# Shaping a nanobody against a sea star cystatin domain

A tyrosine sits on a helix of the target, offering a binder both an aromatic ring to lean on and a hydroxyl to hydrogen-bond with. The rest of the site includes a lysine on that helix, largely nonpolar strand residues and their adjoining loops. The target is a cystatin domain-containing protein from Valvatida, possibly just one domain of it, and the binder is a nanobody. Every structure and outcome here is computed, and none comes from a measurement.

Target sequence: MANTKGTPGGWSDPMPATPKIQGYADAVKPQVQEALGKDFAVYKAVLYIEQVVAGMNYKIKINVGGTNFIHVLLFVSLQGLVEFNQAWGGLKEDDPLEPPK

Starting nanobody: QVQLVESGGGLVQAGGSLRLSCAASGYTSSIQRVGWFRQAPGKEREGVAAMFMDNGKALYADSVKGRFTISRDKGKNTVYLQMDSLKPEDTATYYCAAIDPSLGGFEYSHWGQGTQVTVSS

Here is the predicted structure of the unmutated complex.
């Protein structure tokens, strides 16, 4: 039987970002900026995908000004920890959110 | 201020069931997540289950998956933990807790007083 979530590896389809998702993105912003070597004055989450694990993995599409986008992968534990994993820079709006490999 | 009160604990034989309740009061509209934690004597407090209040999605510790179910009422003022197939290892004080982002963080900032669950063999 195929996975019932509609994407490989139990990841959801893209959904509009919420204040919750923006909050997670904000929590890891210092690590994102260090990883990409940039400071972002504009940092607005627009879409995300999620995967239920022993917690929740999120991959978030973030507008960082004009037509410039980044993706951020982070983990939210059952205990409330928000952990940065990886960021991808230099993206466009139509670069798809895809499950990480 | 948000206040959380647990109820429903007690003594039960192994294999039995209990339902815990976490009643929330005060300014609850900012609550992002409600979680259940437990602490046995001599052990560190551990997460058991949690629910995201925006979409009802639930998370479980591996040790309780398939036996425990977190749920909520229509008004979202009470969160439940249904505990089935209880084992002596589930004996602990159970706490409900909430993440309230309006307090500037993602940590569980509101905690109840706890309710005792004792599972006899």
């Amino acid at each position: 039987m195929a996975n019932t979530k509609g994407t490989p590896g139990g990841w959801s389809d893209p959904m509009p970002a919420t204040p919750k998702i923006q909050g997670y993105a904000d929590a890891v912003k210092p690590q994102v900026q260090e990883a990409l070597g940039k400071d972002f004055a504009v940092y607005k989450a627009v879409l995300y995908i999620e995967q239920v694990v022993a917690g929740m993995n999120y991959k978030i599409k973030i507008n960082v000004g004009g037509t410039n986008f980044i993706h951020v992968l982070l983990f939210v534990s059952l205990q409330g920890l928000v952990e940065f994993n990886q960021a991808w820079g230099g993206l466009k709006e139509d670069d798809p959110l895809e499950p990480p490999k | 201020q948000v206040q959380l009160v647990e109820s429903g604990g007690g003594l039960v034989q192994a294999g039995g069931s209990l339902r815990l309740s976490c009643a929330a009061s005060g300014y609850t509209s900012s609550i992002q997540r409600v979680g259940w934690f437990r602490q046995a004597p001599g052990k560190e407090r551990e997460g058991v289950a949690a629910m995201f209040m925006d979409n009802g999605k639930a998370l479980y510790a591996d040790s309780v998956k398939g036996r425990f179910t977190i749920s909520r009422d229509k008004g979202k003022n009470t969160v439940y933990l249904q505990m089935d197939s209880l084992k002596p290892e589930d004996t602990a004080t159970y706490y409900c807790a909430a993440i309230d982002p309006s307090l500037g963080g993602f940590e569980y900032s509101h905690w109840g007083q706890g309710t005792q669950v004792t599972v006899s063999s």

Numbering runs sequentially along each chain and follows no antibody scheme. The tyrosine is the target's Y24, and the lysine is K20. Each variant is built on and compared with the baseline, the best design so far.

## Loop and helix contacts

The first substitution is Y108S, in the nanobody's CDR3. Y108 hydrogen-bonds to the backbone of target L78 and rests against Q79. Predicted affinity decreases sharply, and no reliable binding pose emerges. Serine keeps a hydroxyl, but it is probably too short to reach the same backbone, and it has no ring to lay against the loop.

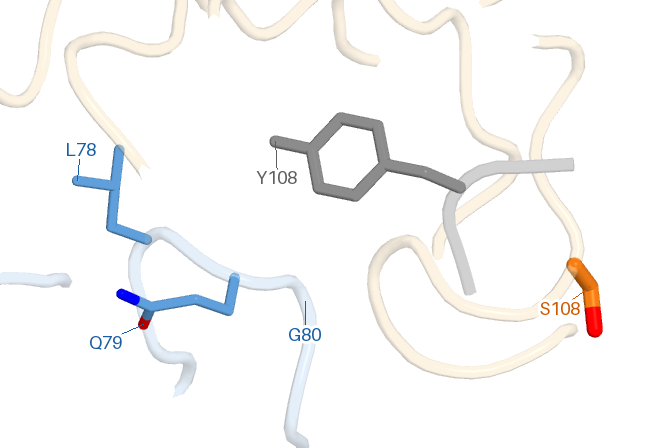
Y108S is laid onto the earlier design's pose near target L78, Q79 and G80, with the old side chain gray, the new one orange and target residues blue. In every panel, a dashed line is a polar contact in that particular model; some don't hold up in repeat predictions, and the text doesn't count them.

In CDR1, Q32E changes a glutamine that lies against target K20 and hydrogen-bonds to Y24. This variant is predicted to bind better. Glutamate keeps both contacts with nearly the same shape, so the gain may come from placing a negative charge near the lysine, although no salt bridge is modelled. Q32E joins the baseline.

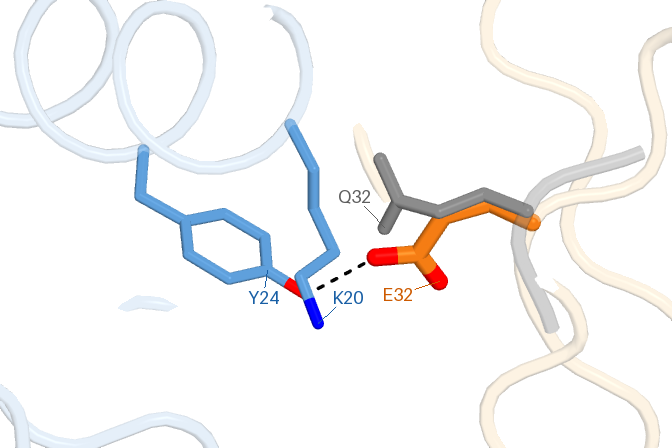
Q32E is shown with target K20 and Y24.

## The CDR3 rim and the CDR2 face

I99L and P101L come together in CDR3, where I99 only grazes target G80 and P101 has no lasting contact. The modelled interface deteriorates. L99 still grazes G80, L101 brushes target K20, and the nanobody's A50 now meets target L78. These contacts do not explain the loss, though either substitution might alter the shape of the loop. Neither is kept.

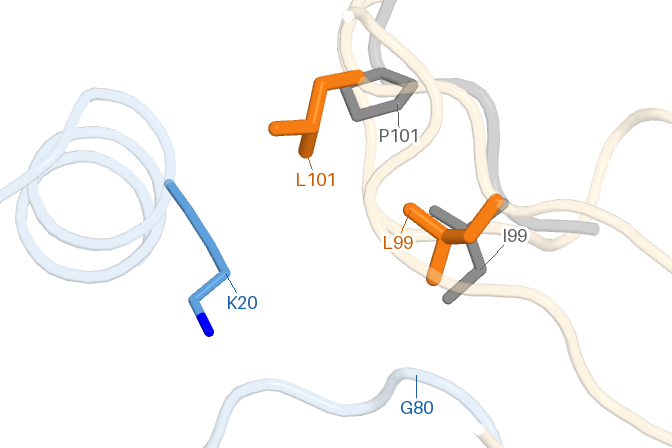
I99L and P101L appear with target K20 and G80.

The next variant pairs F52W with I99H. In the baseline, F52 of CDR2 sits against target K20 and M56, while I99 skims G80. The pair is predicted to destabilize the complex greatly. W52 keeps its partners, reaches target V76 and hydrogen-bonds to Y24, whereas H99 makes no persistent contact. Elsewhere, nanobody R33 loses its hydrogen bonds to target Y24 and the S77 backbone, and framework F37 leaves target Q79. The larger ring may shift the nanobody, though the histidine could also be responsible. New contacts at one position can evidently coincide with losses at others.

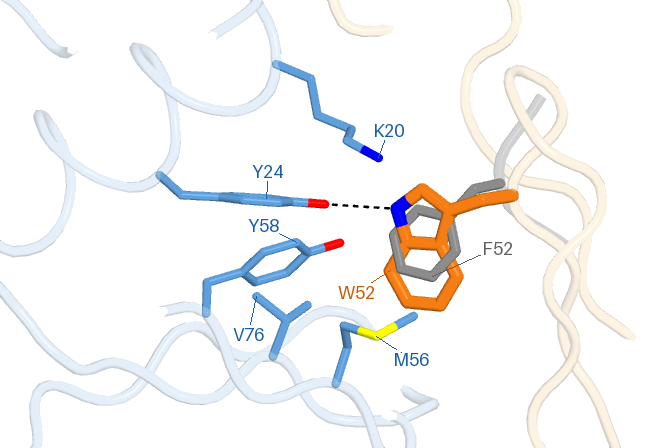
F52W is shown among target K20, Y24, M56, Y58 and V76.

D54W and F106Q alter residues that face the helix. D54 forms a salt bridge with target K20, and F106 covers target G23, Y24, A27 and V82. The nanobody is predicted to bind far more weakly and cannot be placed with any certainty. It has given up both a charge pair and an aromatic ring, and either loss might account for the result.

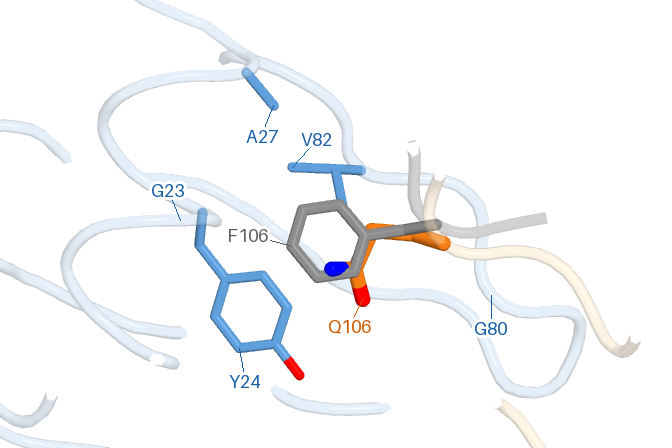
F106Q is shown beside target G23, Y24, A27 and V82.

Another variant combines K57I with F106H. K57 lies against target E50 and forms a salt bridge with it, while F106 occupies the patch around Y24. Predicted affinity increases. I57 settles on target M56, which the nanobody's L59 now touches too. H106 stays against G23, Y24 and V82, gives up A27 and adds a hydrogen bond to the G23 backbone.

Isoleucine plausibly suits the nonpolar methionine, and an exposed salt bridge is often worth little because water competes for both charges. Histidine keeps a flat ring while supplying a polar nitrogen. Neither substitution is tested alone, so the credit cannot be divided. Both enter the baseline alongside Q32E.

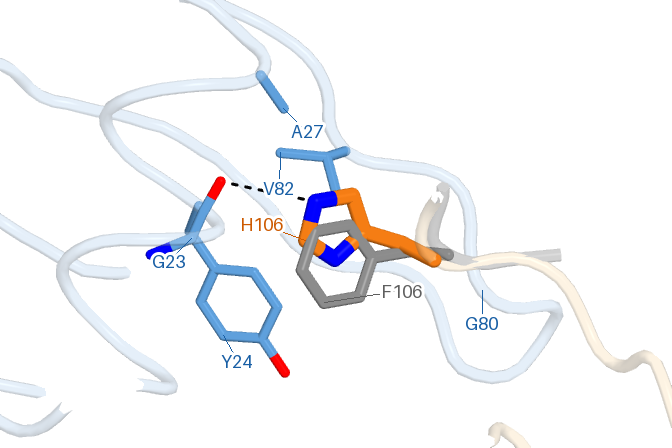
F106H is shown beside target G23, Y24, A27 and V82.

## Around the target's M56

F52Y and D54V both fall in CDR2, where F52 now rests on target M56 and D54 still pairs with K20. The variant is predicted to bind much worse, with no dependable pose. Valine cannot form the salt bridge, and tyrosine may push a hydroxyl into a space that does not accommodate it. Their separate effects are unknown.

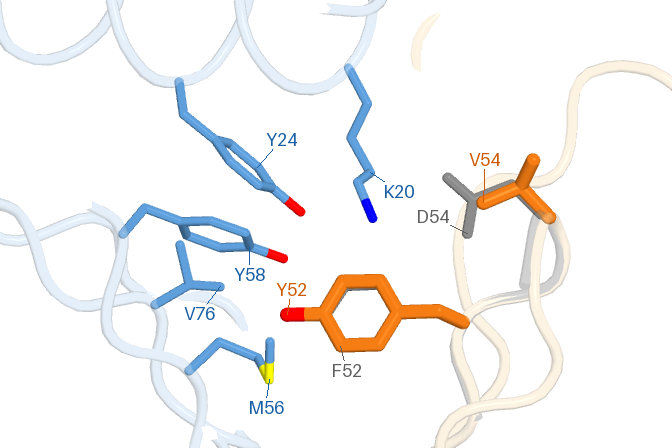
F52Y and D54V are laid onto the earlier design's pose near target K20, Y24, M56, Y58 and V76.

R33K arrives with I57Y. The arginine hydrogen-bonds to target Y24 and the backbone of S77, and the isoleucine contacts M56. Together the substitutions cause a large decrease in predicted affinity and leave the binding geometry unresolved. Lysine retains the charge but lacks the broad guanidinium group that probably lets arginine span helix and strand. Tyrosine may also be too bulky at position 57.

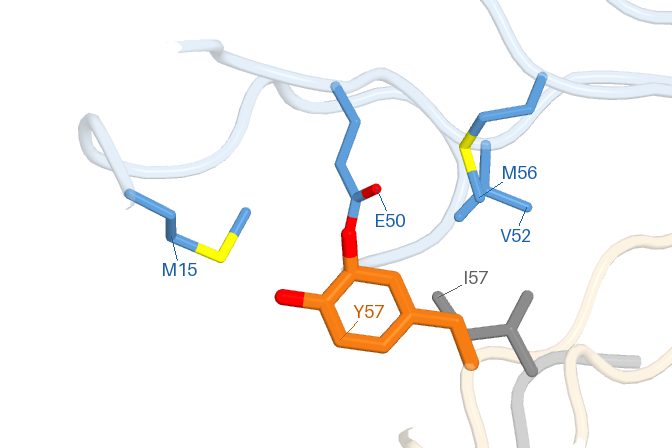
I57Y appears with target M15, E50, V52 and M56.

F52P, on its own, replaces the ring that leans on target M56. The modelled interface deteriorates severely, to the point that no pose can be trusted. Proline removes the aromatic surface and restricts the backbone, so it may disturb both the contact and the shape of CDR2.

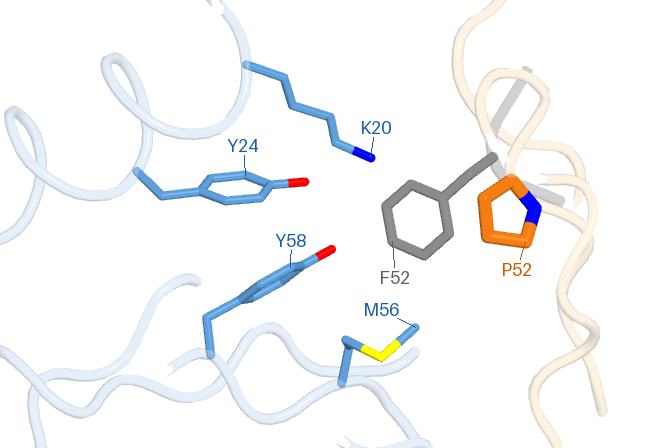
F52P is shown near target K20, Y24, M56 and Y58.

F52W returns, this time with L59G. F52 touches target M56, and L59 spreads across G55, M56 and L78. Much weaker binding is predicted, and the nanobody finds no convincing placement. Glycine removes a side chain that links neighbouring parts of the site. Both variants containing W52 fare poorly, which hints at a size limit, but each also carries another substitution.

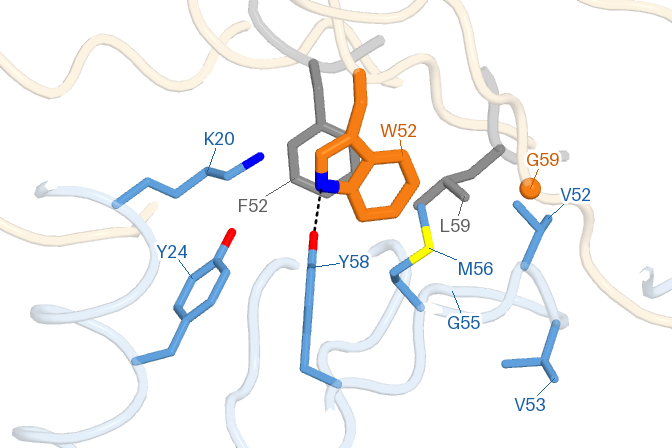
F52W and L59G appear with target residues including K20, Y24, G55 and M56.

## Facing the target's K20

D54R exchanges the aspartate that pairs with target K20 for arginine. This is predicted to destabilize the complex strongly, and no clear pose results. The likely reason is that attraction to the lysine becomes repulsion, with extra bulk besides.

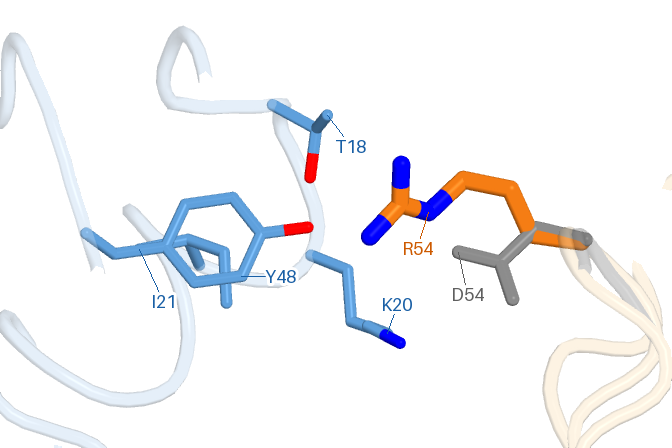
D54R is laid onto the earlier design's pose near target T18, K20, I21 and Y48.

D54E keeps the charge of that same salt-bridging aspartate and lengthens it by a methylene group. Predicted affinity decreases steeply. E54 makes only glancing contact with K20, and the nanobody's H106 loses its hydrogen bond to the target's G23 backbone. Charge alone seems insufficient: the carboxylate probably has to sit at the distance that aspartate provides.

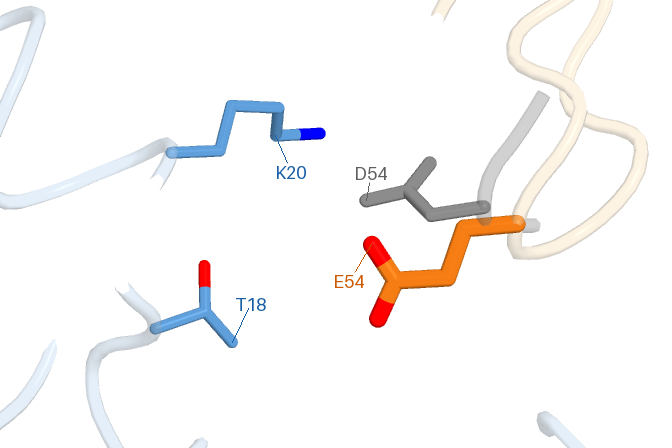
D54E is shown with target T18 and K20.

## Polar side chains across the CDRs

S102G removes a small CDR3 side chain that has no sustained contact with the target. Predicted affinity is essentially unchanged. Glycine makes no regular contact either, consistent with a position outside the interface. The baseline keeps its serine.

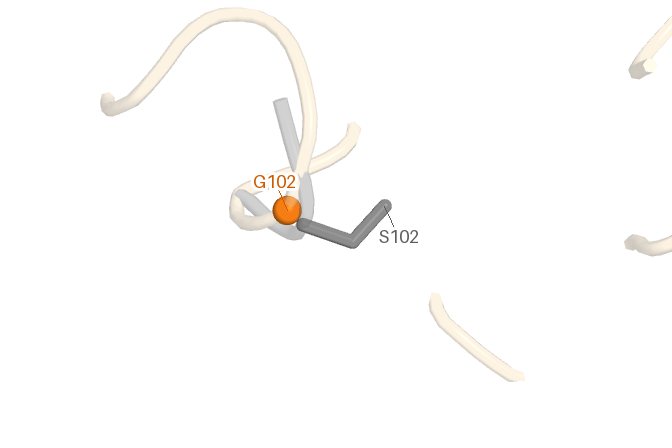
S102G is shown with no target residue close enough to be drawn.

In CDR1, R33V replaces the arginine that links target Y24 to the S77 backbone. The variant is predicted to bind far worse, and its position on the target is uncertain. Valine's short, nonpolar side chain can make neither hydrogen bond. Because this substitution stands alone, it shows the value of R33 more directly than the paired R33K does.

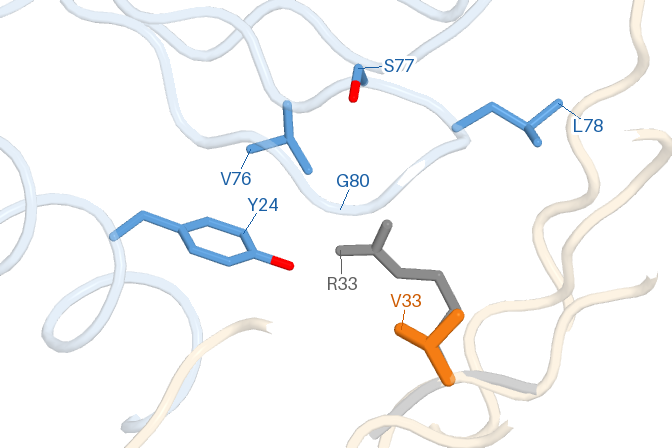
R33V is laid onto the earlier design's pose near target Y24, V76, S77, L78 and G80.

Y108K puts lysine in place of the tyrosine that engages the target's L78 backbone and Q79. A large destabilization of the complex is predicted, without a well-defined pose. Lysine has reach and can donate hydrogen bonds, but it is flexible and charged. Taken with Y108S, this suggests that the target loop favors a rigid ring holding a donor in place.

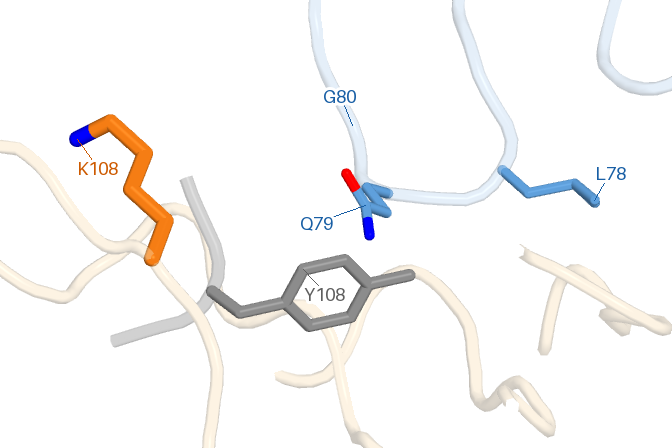
Y108K appears beside target L78, Q79 and G80.

D54N turns the salt-bridge partner of target K20 into a neutral amide of similar size. The nanobody is predicted to bind much more weakly, and no credible arrangement of the complex emerges. Asparagine preserves shape without charge, whereas glutamate preserves charge without shape, so the position appears to need both. The baseline retains D54.

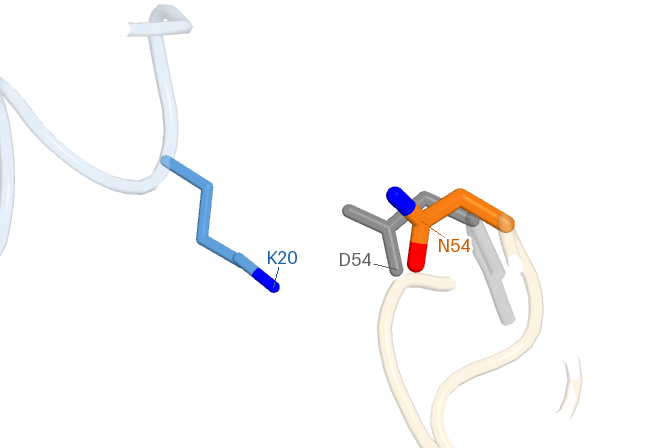
D54N is shown with target K20.

## The whole interface

The best design carries Q32E, K57I and F106H. It is predicted to bind far more tightly than the starting nanobody, and its modelled interface is well defined.

Final nanobody: QVQLVESGGGLVQAGGSLRLSCAASGYTSSIERVGWFRQAPGKEREGVAAMFMDNGIALYADSVKGRFTISRDKGKNTVYLQMDSLKPEDTATYYCAAIDPSLGGHEYSHWGQGTQVTVSS

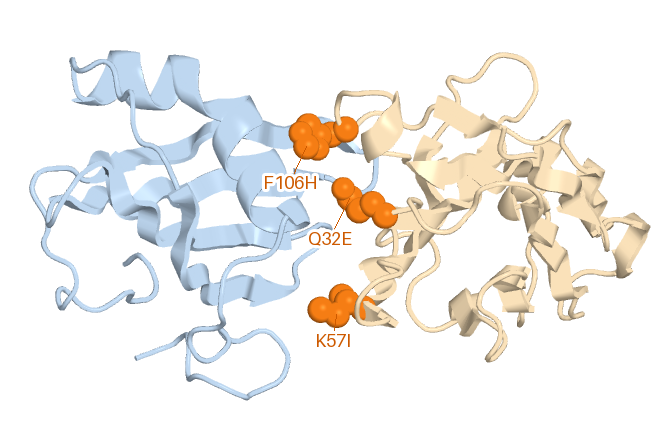
The final complex has the target in pale blue and the nanobody in pale orange, with side chains that differ from the start as orange spheres.

Along the target's helix, the predictions favor precisely placed polar groups. Target K20 is best met by aspartate at nanobody position 54, with glutamate at 32 lying against it and hydrogen-bonding to Y24. Arginine at 33 ties that same tyrosine to the target's S77 backbone. A flat ring at 106 seems to suit the patch formed by target G23, Y24 and V82, and histidine there is favored in combination with isoleucine at 57.

Over the strands and loops, the favored design gathers nonpolar F52, I57 and L59 around target M56. Its F37 and Y108 rest on target Q79, with Y108 also bonding to the L78 backbone. The predictions argue against changing the length or charge of D54, trading away R33 or Y108, or putting proline at 52. Larger rings at 52 and glycine at 59 also look unfavorable, though they appear only in paired substitutions. Above all, a similar side chain should not be assumed to be an equivalent one, because this site appears to depend on reach and shape as well as charge.